# Designing a nanobody against a bacterial DUF4160 protein

The target is a bacterial DUF4160 domain-containing protein.

Target sequence: MPKLFEYLGIIIMFYSNEHEPIHVHGKFQGMESKAELIIIDGKLVDILIKEVRGKRPLEPAKQKDFKEFVAAFSDQIIQRWIDYFVYHKSITCIHIEGRVKR

Starting nanobody, numbered sequentially along the chain: QVQLVESGGGLVQAGGSLRLSCAASGFLDSFPITGWYRQAPGKQRELVAAIILGGITSYADFVKGRFTISRGNAKNTVYLQMNSLSVEDTAVYYCATARRLSPSRNYFDYWGQGTQVTVSS

Modelled complex:
């Protein structure tokens, strides 16, 4: 599955999206968490962090970094989801320098 | 299993408007994507507009700003409002939906019969 971003050592990527909701995985040093984007009436209303079966979750500090990134880049994540799953376009990973604003 | 029936096509003068409807035999909001496609004579079928789960809409570059996809109140109907039509919009318009998405396949599992839109100059 395509890598979307690298942020503070976290690899953010899509997996198969056969079911609701739109989601991305954050991978760091063998640990992994999932962020589900809760969208109502076309607007992001929440981001839920979930465990991935068979994977240790991101440590609290990295999980916070991951969630903050997903919140700040949610529009680009959603557009790249559309590009990939709807338009069948390839995705180029973007390396993010520095910290995103909360 | 869902069945899709399009309506609202017809003949319209350039600059005019049409509203296409897609009626489903079940609720469409449980499908990750519902979209409108079109196929003009001698051309490949192309995505016009999509509404994805959560209510996000997406438009092909050629139709952004002129067309609006929306859901009906009952969630078994999807509309395509088409404004500022030109002869280039002449095509058969299809409603389609999919139970799953994969980048490696065309995954629209259910298609309507199509409705003809003809734009005269």
């Amino acid at each position: 599955m395509p890598k979307l971003f690298e942020y503070l050592g976290i690899i953010i990527m899509f997996y198969s999206n056969e079911h609701e909701p739109i989601h991305v995985h954050g991978k760091f040093q063998g640990m992994e968490s999932k962020a589900e984007l809760i969208i109502i009436d076309g607007k992001l209303v929440d981001i839920l962090i979930k465990e991935v079966r068979g994977k240790r979750p991101l440590e609290p500090a990295k999980q916070k970094d991951f969630k903050e990134f997903v919140a700040a880049f949610s529009d680009q994540i959603i557009q790249r989801w559309i590009d990939y799953f709807v338009y069948h376009k390839s995705i180029t990973c973007i390396h993010i320098e520095g910290r995103v604003k909360r | 299993q869902v069945q899709l029936v399009e309506s609202g096509g017809g003949l319209v003068q350039a600059g005019g408007s049409l509203r296409l409807s897609c009626a489903a035999s079940g609720f469409l909001d449980s499908f990750p994507i519902t979209g409108w496609y079109r196929q003009a004579p001698g051309k490949q079928r192309e995505l016009v507009a999509a509404i994805i789960l959560g209510g996000i809409t997406s438009y092909a570059d050629f139709v952004k700003g002129r067309f609006t996809i929306s859901r009906g109140n009952a969630k078994n109907t999807v509309y395509l409002q088409m404004n500022s039509l030109s002869v280039e919009d002449t095509a058969v318009y299809y409603c389609a939906t999919a139970r799953r998405l994969s980048p490696s396949r065309n995954y629209f599992d259910y298609w309507g019969q199509g409705t003809q839109v003809t734009v005269s100059s």

Everything said here about structures and binding comes from computational prediction, not measurement.

## The nanobody's CDR2 and CDR3 loops

The first candidate combines G54Y and S58F in CDR2 with R105Y in CDR3. Against the starting design, our initial template, it is predicted to be a poorer binder. All three changes install aromatic rings, but neither design docks convincingly, so there are no reliable contacts to explain the loss.

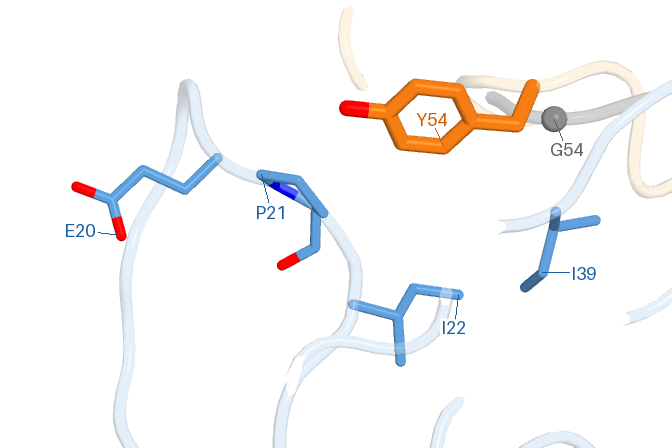
G54Y, with the old residue in gray, the new side chain in orange and target residues Glu20, Pro21, Ile22 and Ile39 in blue. Dashes in these pictures mark polar contacts in a single prediction; the discussion ignores those that don't recur across predictions.

With R100G, L101P and P103A, all in CDR3, predicted affinity stays about level. The loop loses a positive charge and has its proline moved two places earlier, yet it finds no definite seat on the target. The template stays as it is.

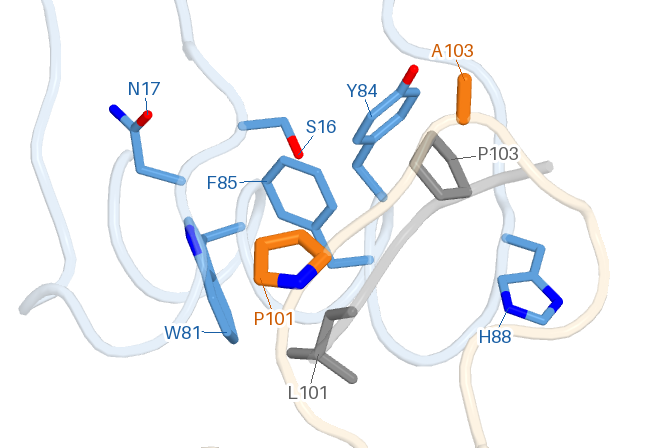
L101P and P103A, with target residues including Trp81, Tyr84, Phe85 and His88.

If P103I is made alone, binding is likely to be poorer. A branched hydrophobic side chain replaces a ring that restrains the CDR3 backbone, but the placement is too uncertain to say which matters.

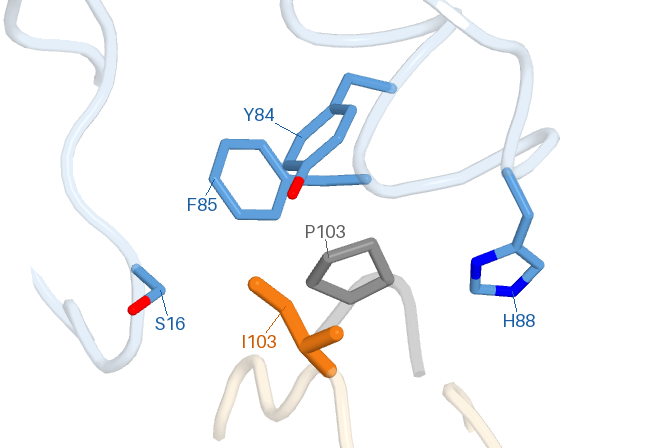
P103I, with the target's Ser16, Tyr84, Phe85 and His88.

In the candidate carrying G54W, I56M and P103Y, the modelled interaction is weakened. Each of the two loops gains a large ring, and CDR2 also gains a flexible methionine, without a trustworthy complex emerging.

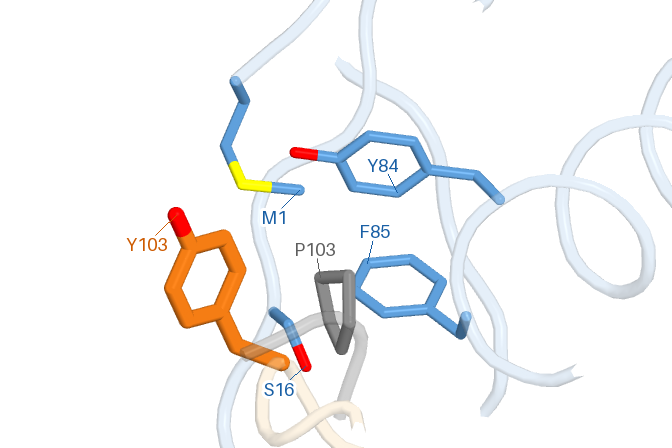
P103Y with the target's Met1, Ser16, Tyr84 and Phe85, the old binder laid onto the new pose.

The combination of S58M, R100Y and P103Q is likely a setback. CDR2 becomes more hydrophobic while CDR3 loses a charge and a proline. Again the docking is unresolved and offers no explanation, and the starting design remains the template.

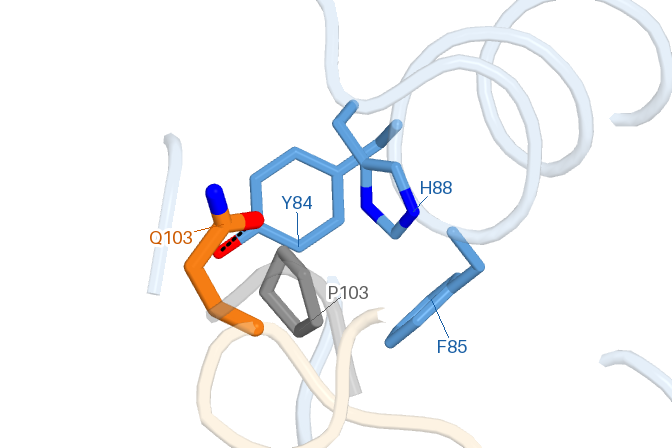
P103Q, with the target's Tyr84, Phe85 and His88.

The predicted effect of L101P with F108I, both in CDR3, is to improve binding. The nanobody now takes a well-defined position, with its Pro101 against Trp81 and Phe85 on a target helix, while its Ile108 makes no consistent contact. Proline rings sit well on aromatic faces and also stiffen a loop, so Pro101 is a tempting explanation. But L101P brought no gain in different company earlier, and Ile108 could help indirectly by shaping CDR3. Both changes enter the template.

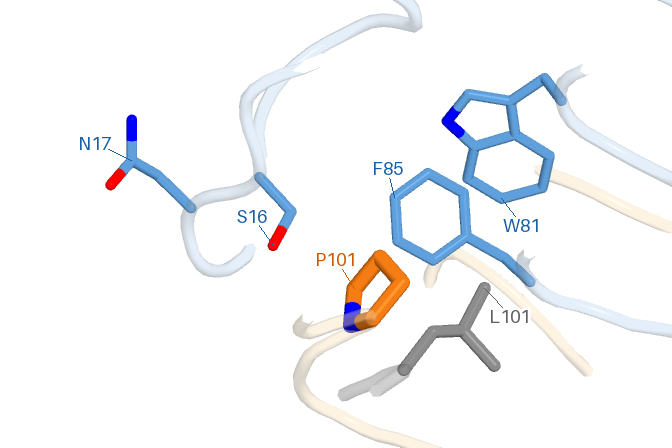
L101P, with the target's Ser16, Asn17, Trp81 and Phe85.

## The target's helix and the loop at Asp41 and Gly42

Against this template, S30G in CDR1 with I52T and G54L in CDR2 is predicted to give a far poorer binder. In the template, Ser30 only brushes target His19, but Ile52 rests on the helix at Trp81 and Ile82, and Gly54 hydrogen-bonds, backbone to backbone, with target Asp41 and Gly42. The candidate loses its defined placement. Threonine offers the helix less hydrophobic surface, and leucine may obstruct the close backbone approach that glycine allows; either could be responsible.

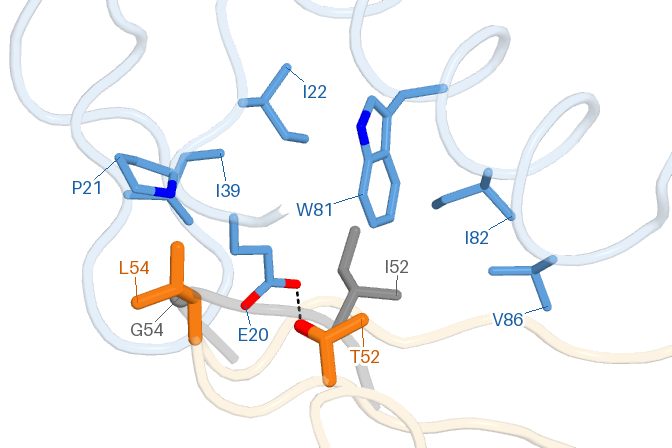
G54L and I52T, with target residues including Ile22, Ile39, Trp81 and Ile82.

Pairing I56L in CDR2 with N106F in CDR3 brings a predicted loss of affinity. The template's Ile56 fits against target Ile39, Gly42 and Ile78, and its Asn106 lies against target His88 and hydrogen-bonds to it. Leucine branches differently and phenylalanine has no side-chain group for that bond, but the candidate docks too uncertainly to show which is at fault.

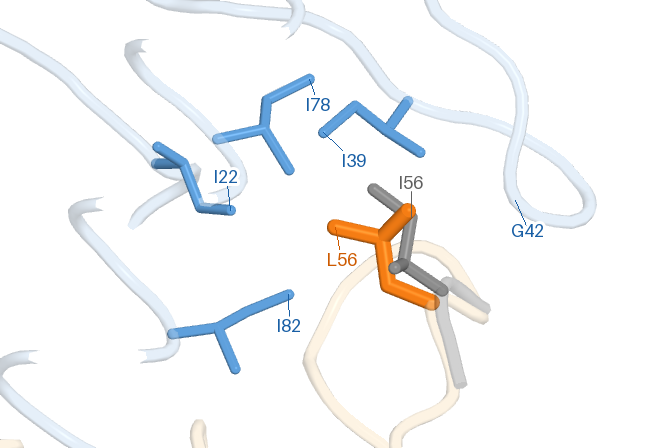
I56L, with the target's Ile22, Ile39, Gly42, Ile78 and Ile82.

If I33E in CDR1 and S58R in CDR2 are made, binding is likely to be much poorer. The nanobody's Ile33 nestles among target Trp81, Phe85 and Val86, and its Ser58 hydrogen-bonds to target Tyr87. With both positions charged, no convincing complex forms. Burying glutamate against such a hydrophobic patch is probably costly, though the arginine may contribute.

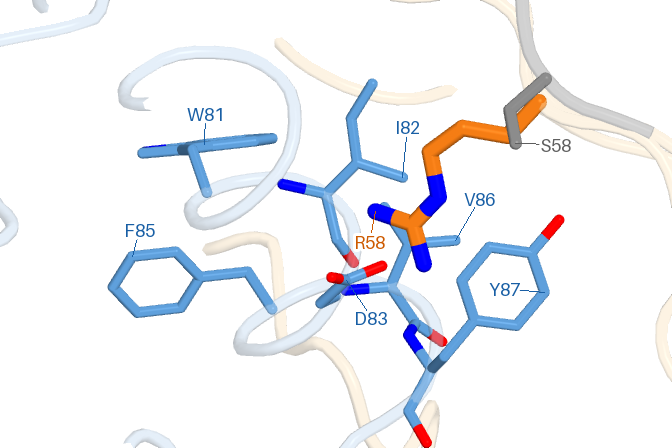
S58R laid onto the earlier design's pose, with target residues including Ile82, Asp83, Val86 and Tyr87.

With G54P, I56Y and Y59W together in CDR2, the modelled interaction is greatly weakened. The template uses Gly54 to pair with the target loop, Ile56 to cover target Ile39 and Ile78, and Tyr59 for a backbone hydrogen bond to target Tyr87. The candidate has no dependable position. Proline lacks an amide hydrogen and restricts the backbone, which could spoil the pairing, and the two larger rings may also fit badly.

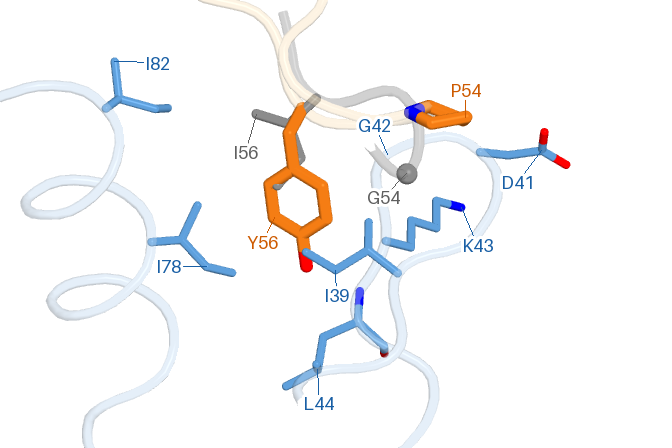
I56Y and G54P laid onto the earlier design's pose, with target residues including Ile39, Asp41, Gly42 and Ile78.

S30R in CDR1 with L53I and S58I in CDR2 is likely an improvement. Position 58 trades its hydrogen bond to target Tyr87 for hydrophobic contact with Ile82, Val86 and Tyr87 on the helix. The nanobody's Arg30 makes a backbone hydrogen bond to target His19, which serine only grazed, and Ile53 adds target Ile22 to its light contacts with Glu20 and Pro21. Elsewhere, the nanobody's Tyr107 settles against target His88, and its Tyr59 loses the bond to Tyr87. Covering more of the helix's nonpolar face plausibly outweighs the lost bonds, although no change is isolated. All three are carried forward.

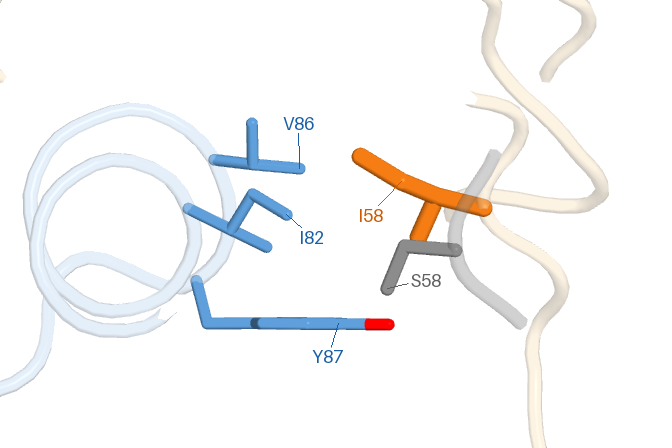
S58I, with the target's Ile82, Val86 and Tyr87.

What I33V alone does to predicted binding is reduce it sharply. In the template, this CDR1 isoleucine reaches target Trp81 and Val86; valine, one carbon smaller, keeps no steady contact. The effect spreads: the nanobody's Ile52 lets go of Trp81 and Ile82, and its Arg30 loses the bond to His19. New contacts from its Ile53 to Trp81 and its Pro103 to Val86 evidently do not compensate. Isoleucine's extra reach seems to help seat the neighbouring loops.

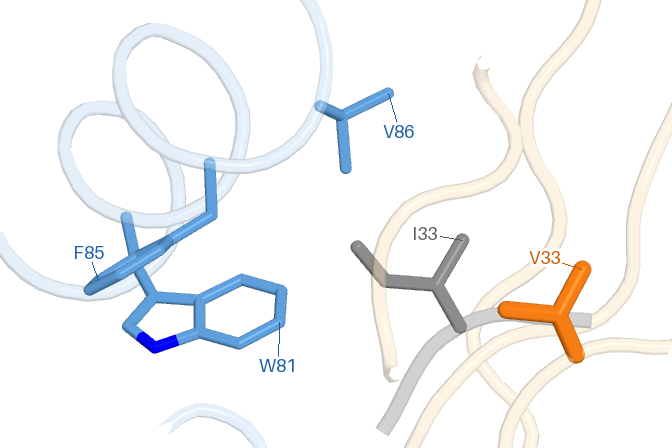
I33V, with the target's Trp81, Phe85 and Val86.

R30L, I52Y and S104H, one change in each CDR, are predicted to leave the nanobody a far poorer binder than the template. Beforehand, Arg30 bonds to target His19, Ile52 lies on target Trp81 and Ile82, and Ser104 just reaches target His88; afterwards the docking is unreliable. Tyrosine may be too bulky for the space against the helix, but the other changes cannot be excluded.

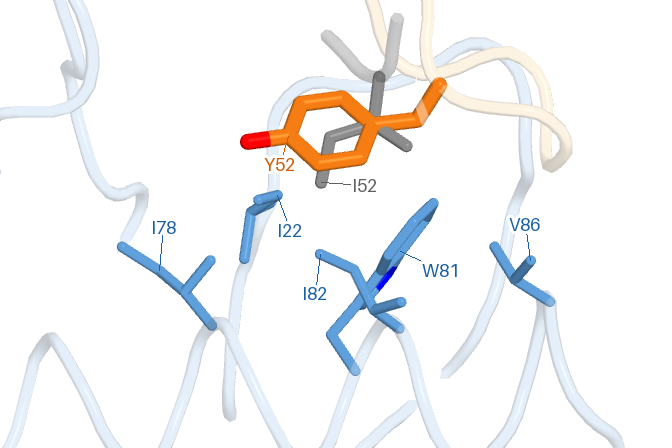
I52Y, with the target's Ile22, Ile78, Trp81, Ile82 and Val86.

## CDR3 and CDR2 along the target's Trp81 to His88

P103A on its own gives a large predicted gain in affinity. The nanobody's Pro103 lay against target Tyr84 and Phe85, with a backbone hydrogen bond to His88. Ala103 instead bonds backbone to backbone with target Val86. Meanwhile the nanobody's Ser102 gains a hydrogen bond to His88, its Ile53 takes over Trp81 from Ile33 and Ile52, and its Arg30 releases His19.

Alanine supplies the amide hydrogen and backbone freedom that proline lacks, which may let CDR3 engage the end of the helix. Context seems essential: on the starting design, P103A with two other changes made no clear difference, and candidates with isoleucine, tyrosine or glutamine here fared worse despite having that same hydrogen. Ala103 joins the template.

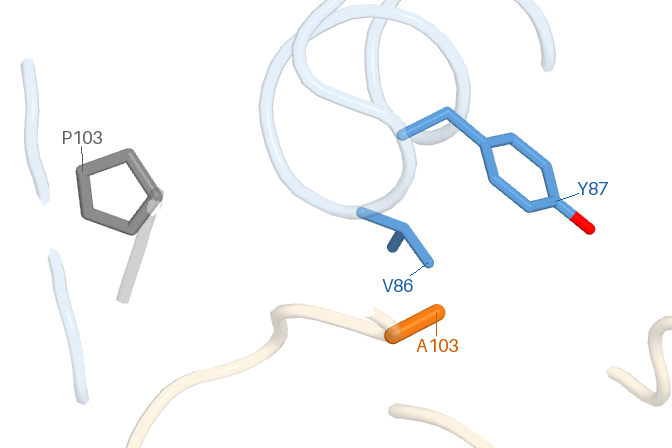
P103A with the target's Val86 and Tyr87, the old binder laid onto the new pose.

If P101V is made in CDR3, binding is likely to be far poorer. Proline here contacts target Trp81, whereas valine touches Asn17, Trp81 and Phe85 and forms a backbone bond with Asn17. The nanobody's Ile52 and Ile58 also gain contacts on the helix. However, its Ser102 and Ala103 lose their hydrogen bonds to target His88 and Val86. Proline probably holds the loop in the shape those bonds need, and the added contacts appear a poor substitute.

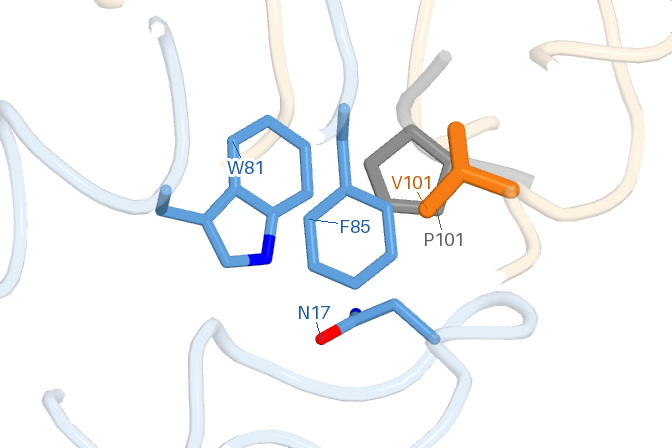
P101V with the target's Asn17, Trp81 and Phe85, the old binder laid onto the new pose.

In the G55R, I58S and P101L candidate, the computed interaction is much weakened, and the nanobody binds in a different orientation. Position 55 goes from skimming target Asp41 and Gly42 to a salt bridge with Asp75. Position 58 leaves target Ile82 for a hydrogen bond to Asp83, and position 101 leaves Trp81 for Glu20, Ile22 and Ile39. These contacts are chemically reasonable, but they seem to come at the price of a better overall fit.

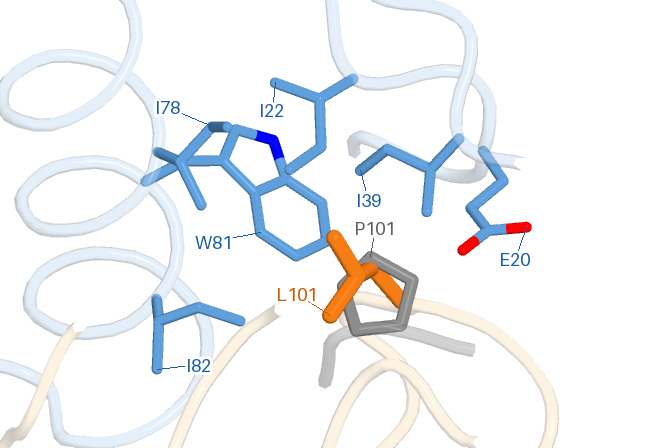
P101L with target residues including Glu20, Ile22, Ile39 and Trp81, the old binder laid onto the new pose.

Changing CDR2 with I52F, G54Q and G55N is likely a major setback. The new Phe52 keeps target Val86 but loses Ile82. Gln54 lies against target Pro21 and Ile39 and bonds to the backbone of Ile22 and Leu37, giving up glycine's pairing with Asp41 and Gly42, while Asn55 only grazes Asp41. The nanobody's Ile56 shifts from target Ile39 to Ile22 and Ile82, and its Ile58 picks up Tyr87. The lost pairing is a plausible cause: every candidate replacing Gly54 fares worse, though none replaces it alone.

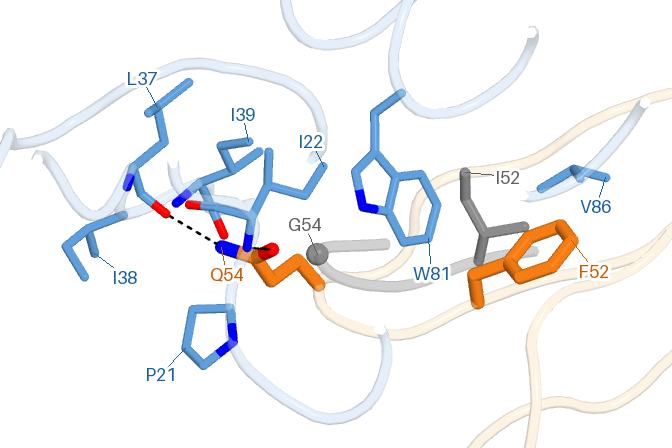
G54Q and I52F, with target residues including Pro21, Ile22, Leu37, Ile39 and Val86.

The expected effect of Y107F in CDR3 is to reduce binding greatly. Tyrosine only brushes target His88, while phenylalanine sits against it. The nanobody loses the hydrogen bonds from Ser102 and Ala103, along with Ile53's contact with target Trp81. It gains contacts from its Arg30, Ile33 and Leu47 to target His19, Val86 and Tyr87 respectively. The hydroxyl may help keep CDR3 in position, though the contacts do not show how.

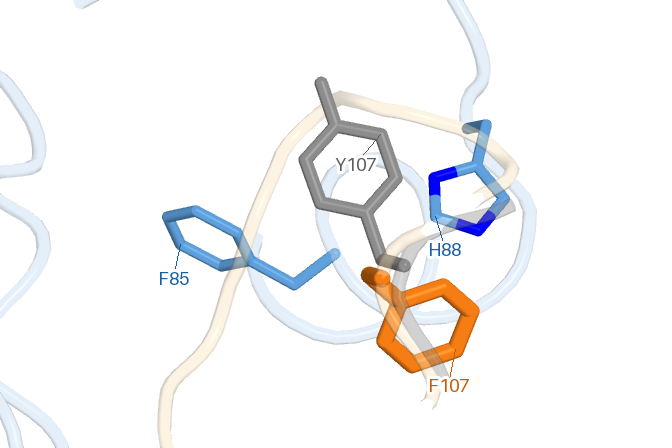
Y107F with the target's Phe85 and His88, the old binder laid onto the new pose.

## The whole interface

The best design is the candidate that adds P103A alone to its template. It carries S30R, L53I, S58I, P101 from the L101P change, P103A and F108I, has a confidently modelled interface and is predicted to bind far better than the start.

Its sequence: QVQLVESGGGLVQAGGSLRLSCAASGFLDRFPITGWYRQAPGKQRELVAAIIIGGITIYADFVKGRFTISRGNAKNTVYLQMNSLSVEDTAVYYCATARRPSASRNYIDYWGQGTQVTVSS

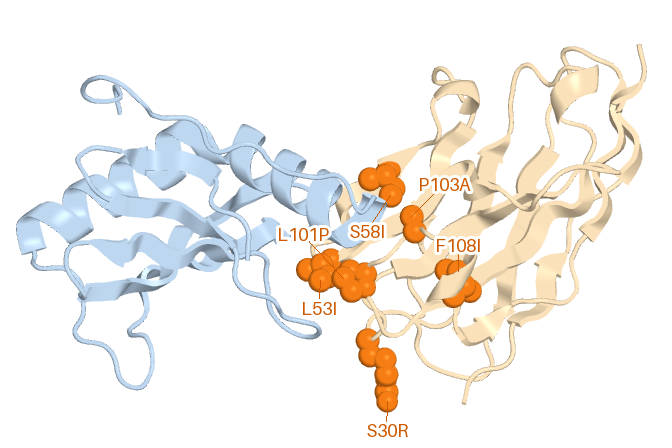
The final complex, with the target in pale blue, the nanobody in pale orange and side chains that differ from the start as orange spheres.

The predictions favor aliphatic side chains over the target's hydrophobic helix and nearby strand. From CDR2, Ile52 covers target Ile82 and Val86, Ile53 meets Trp81, Ile58 meets Ile82 and Ile56 meets Ile39. They also favor glycine at nanobody position 54, pairing with the backbone of target Asp41 and Gly42. In CDR3 they favor compact residues: Pro101 on target Trp81, Ser102 hydrogen-bonded to His88 and Ala103 bonded to the backbone of Val86.

They argue against aromatic or polar replacements at the CDR2 contact positions tested, although that evidence comes from combined changes. Single changes argue for keeping the nanobody's Pro101, and also its Ile33 and Tyr107, even though those two are not among the final principal contacts. Above all, the predictions disfavor gaining extra contacts at the expense of the hydrogen bonds that hold CDR2 and CDR3 to the target.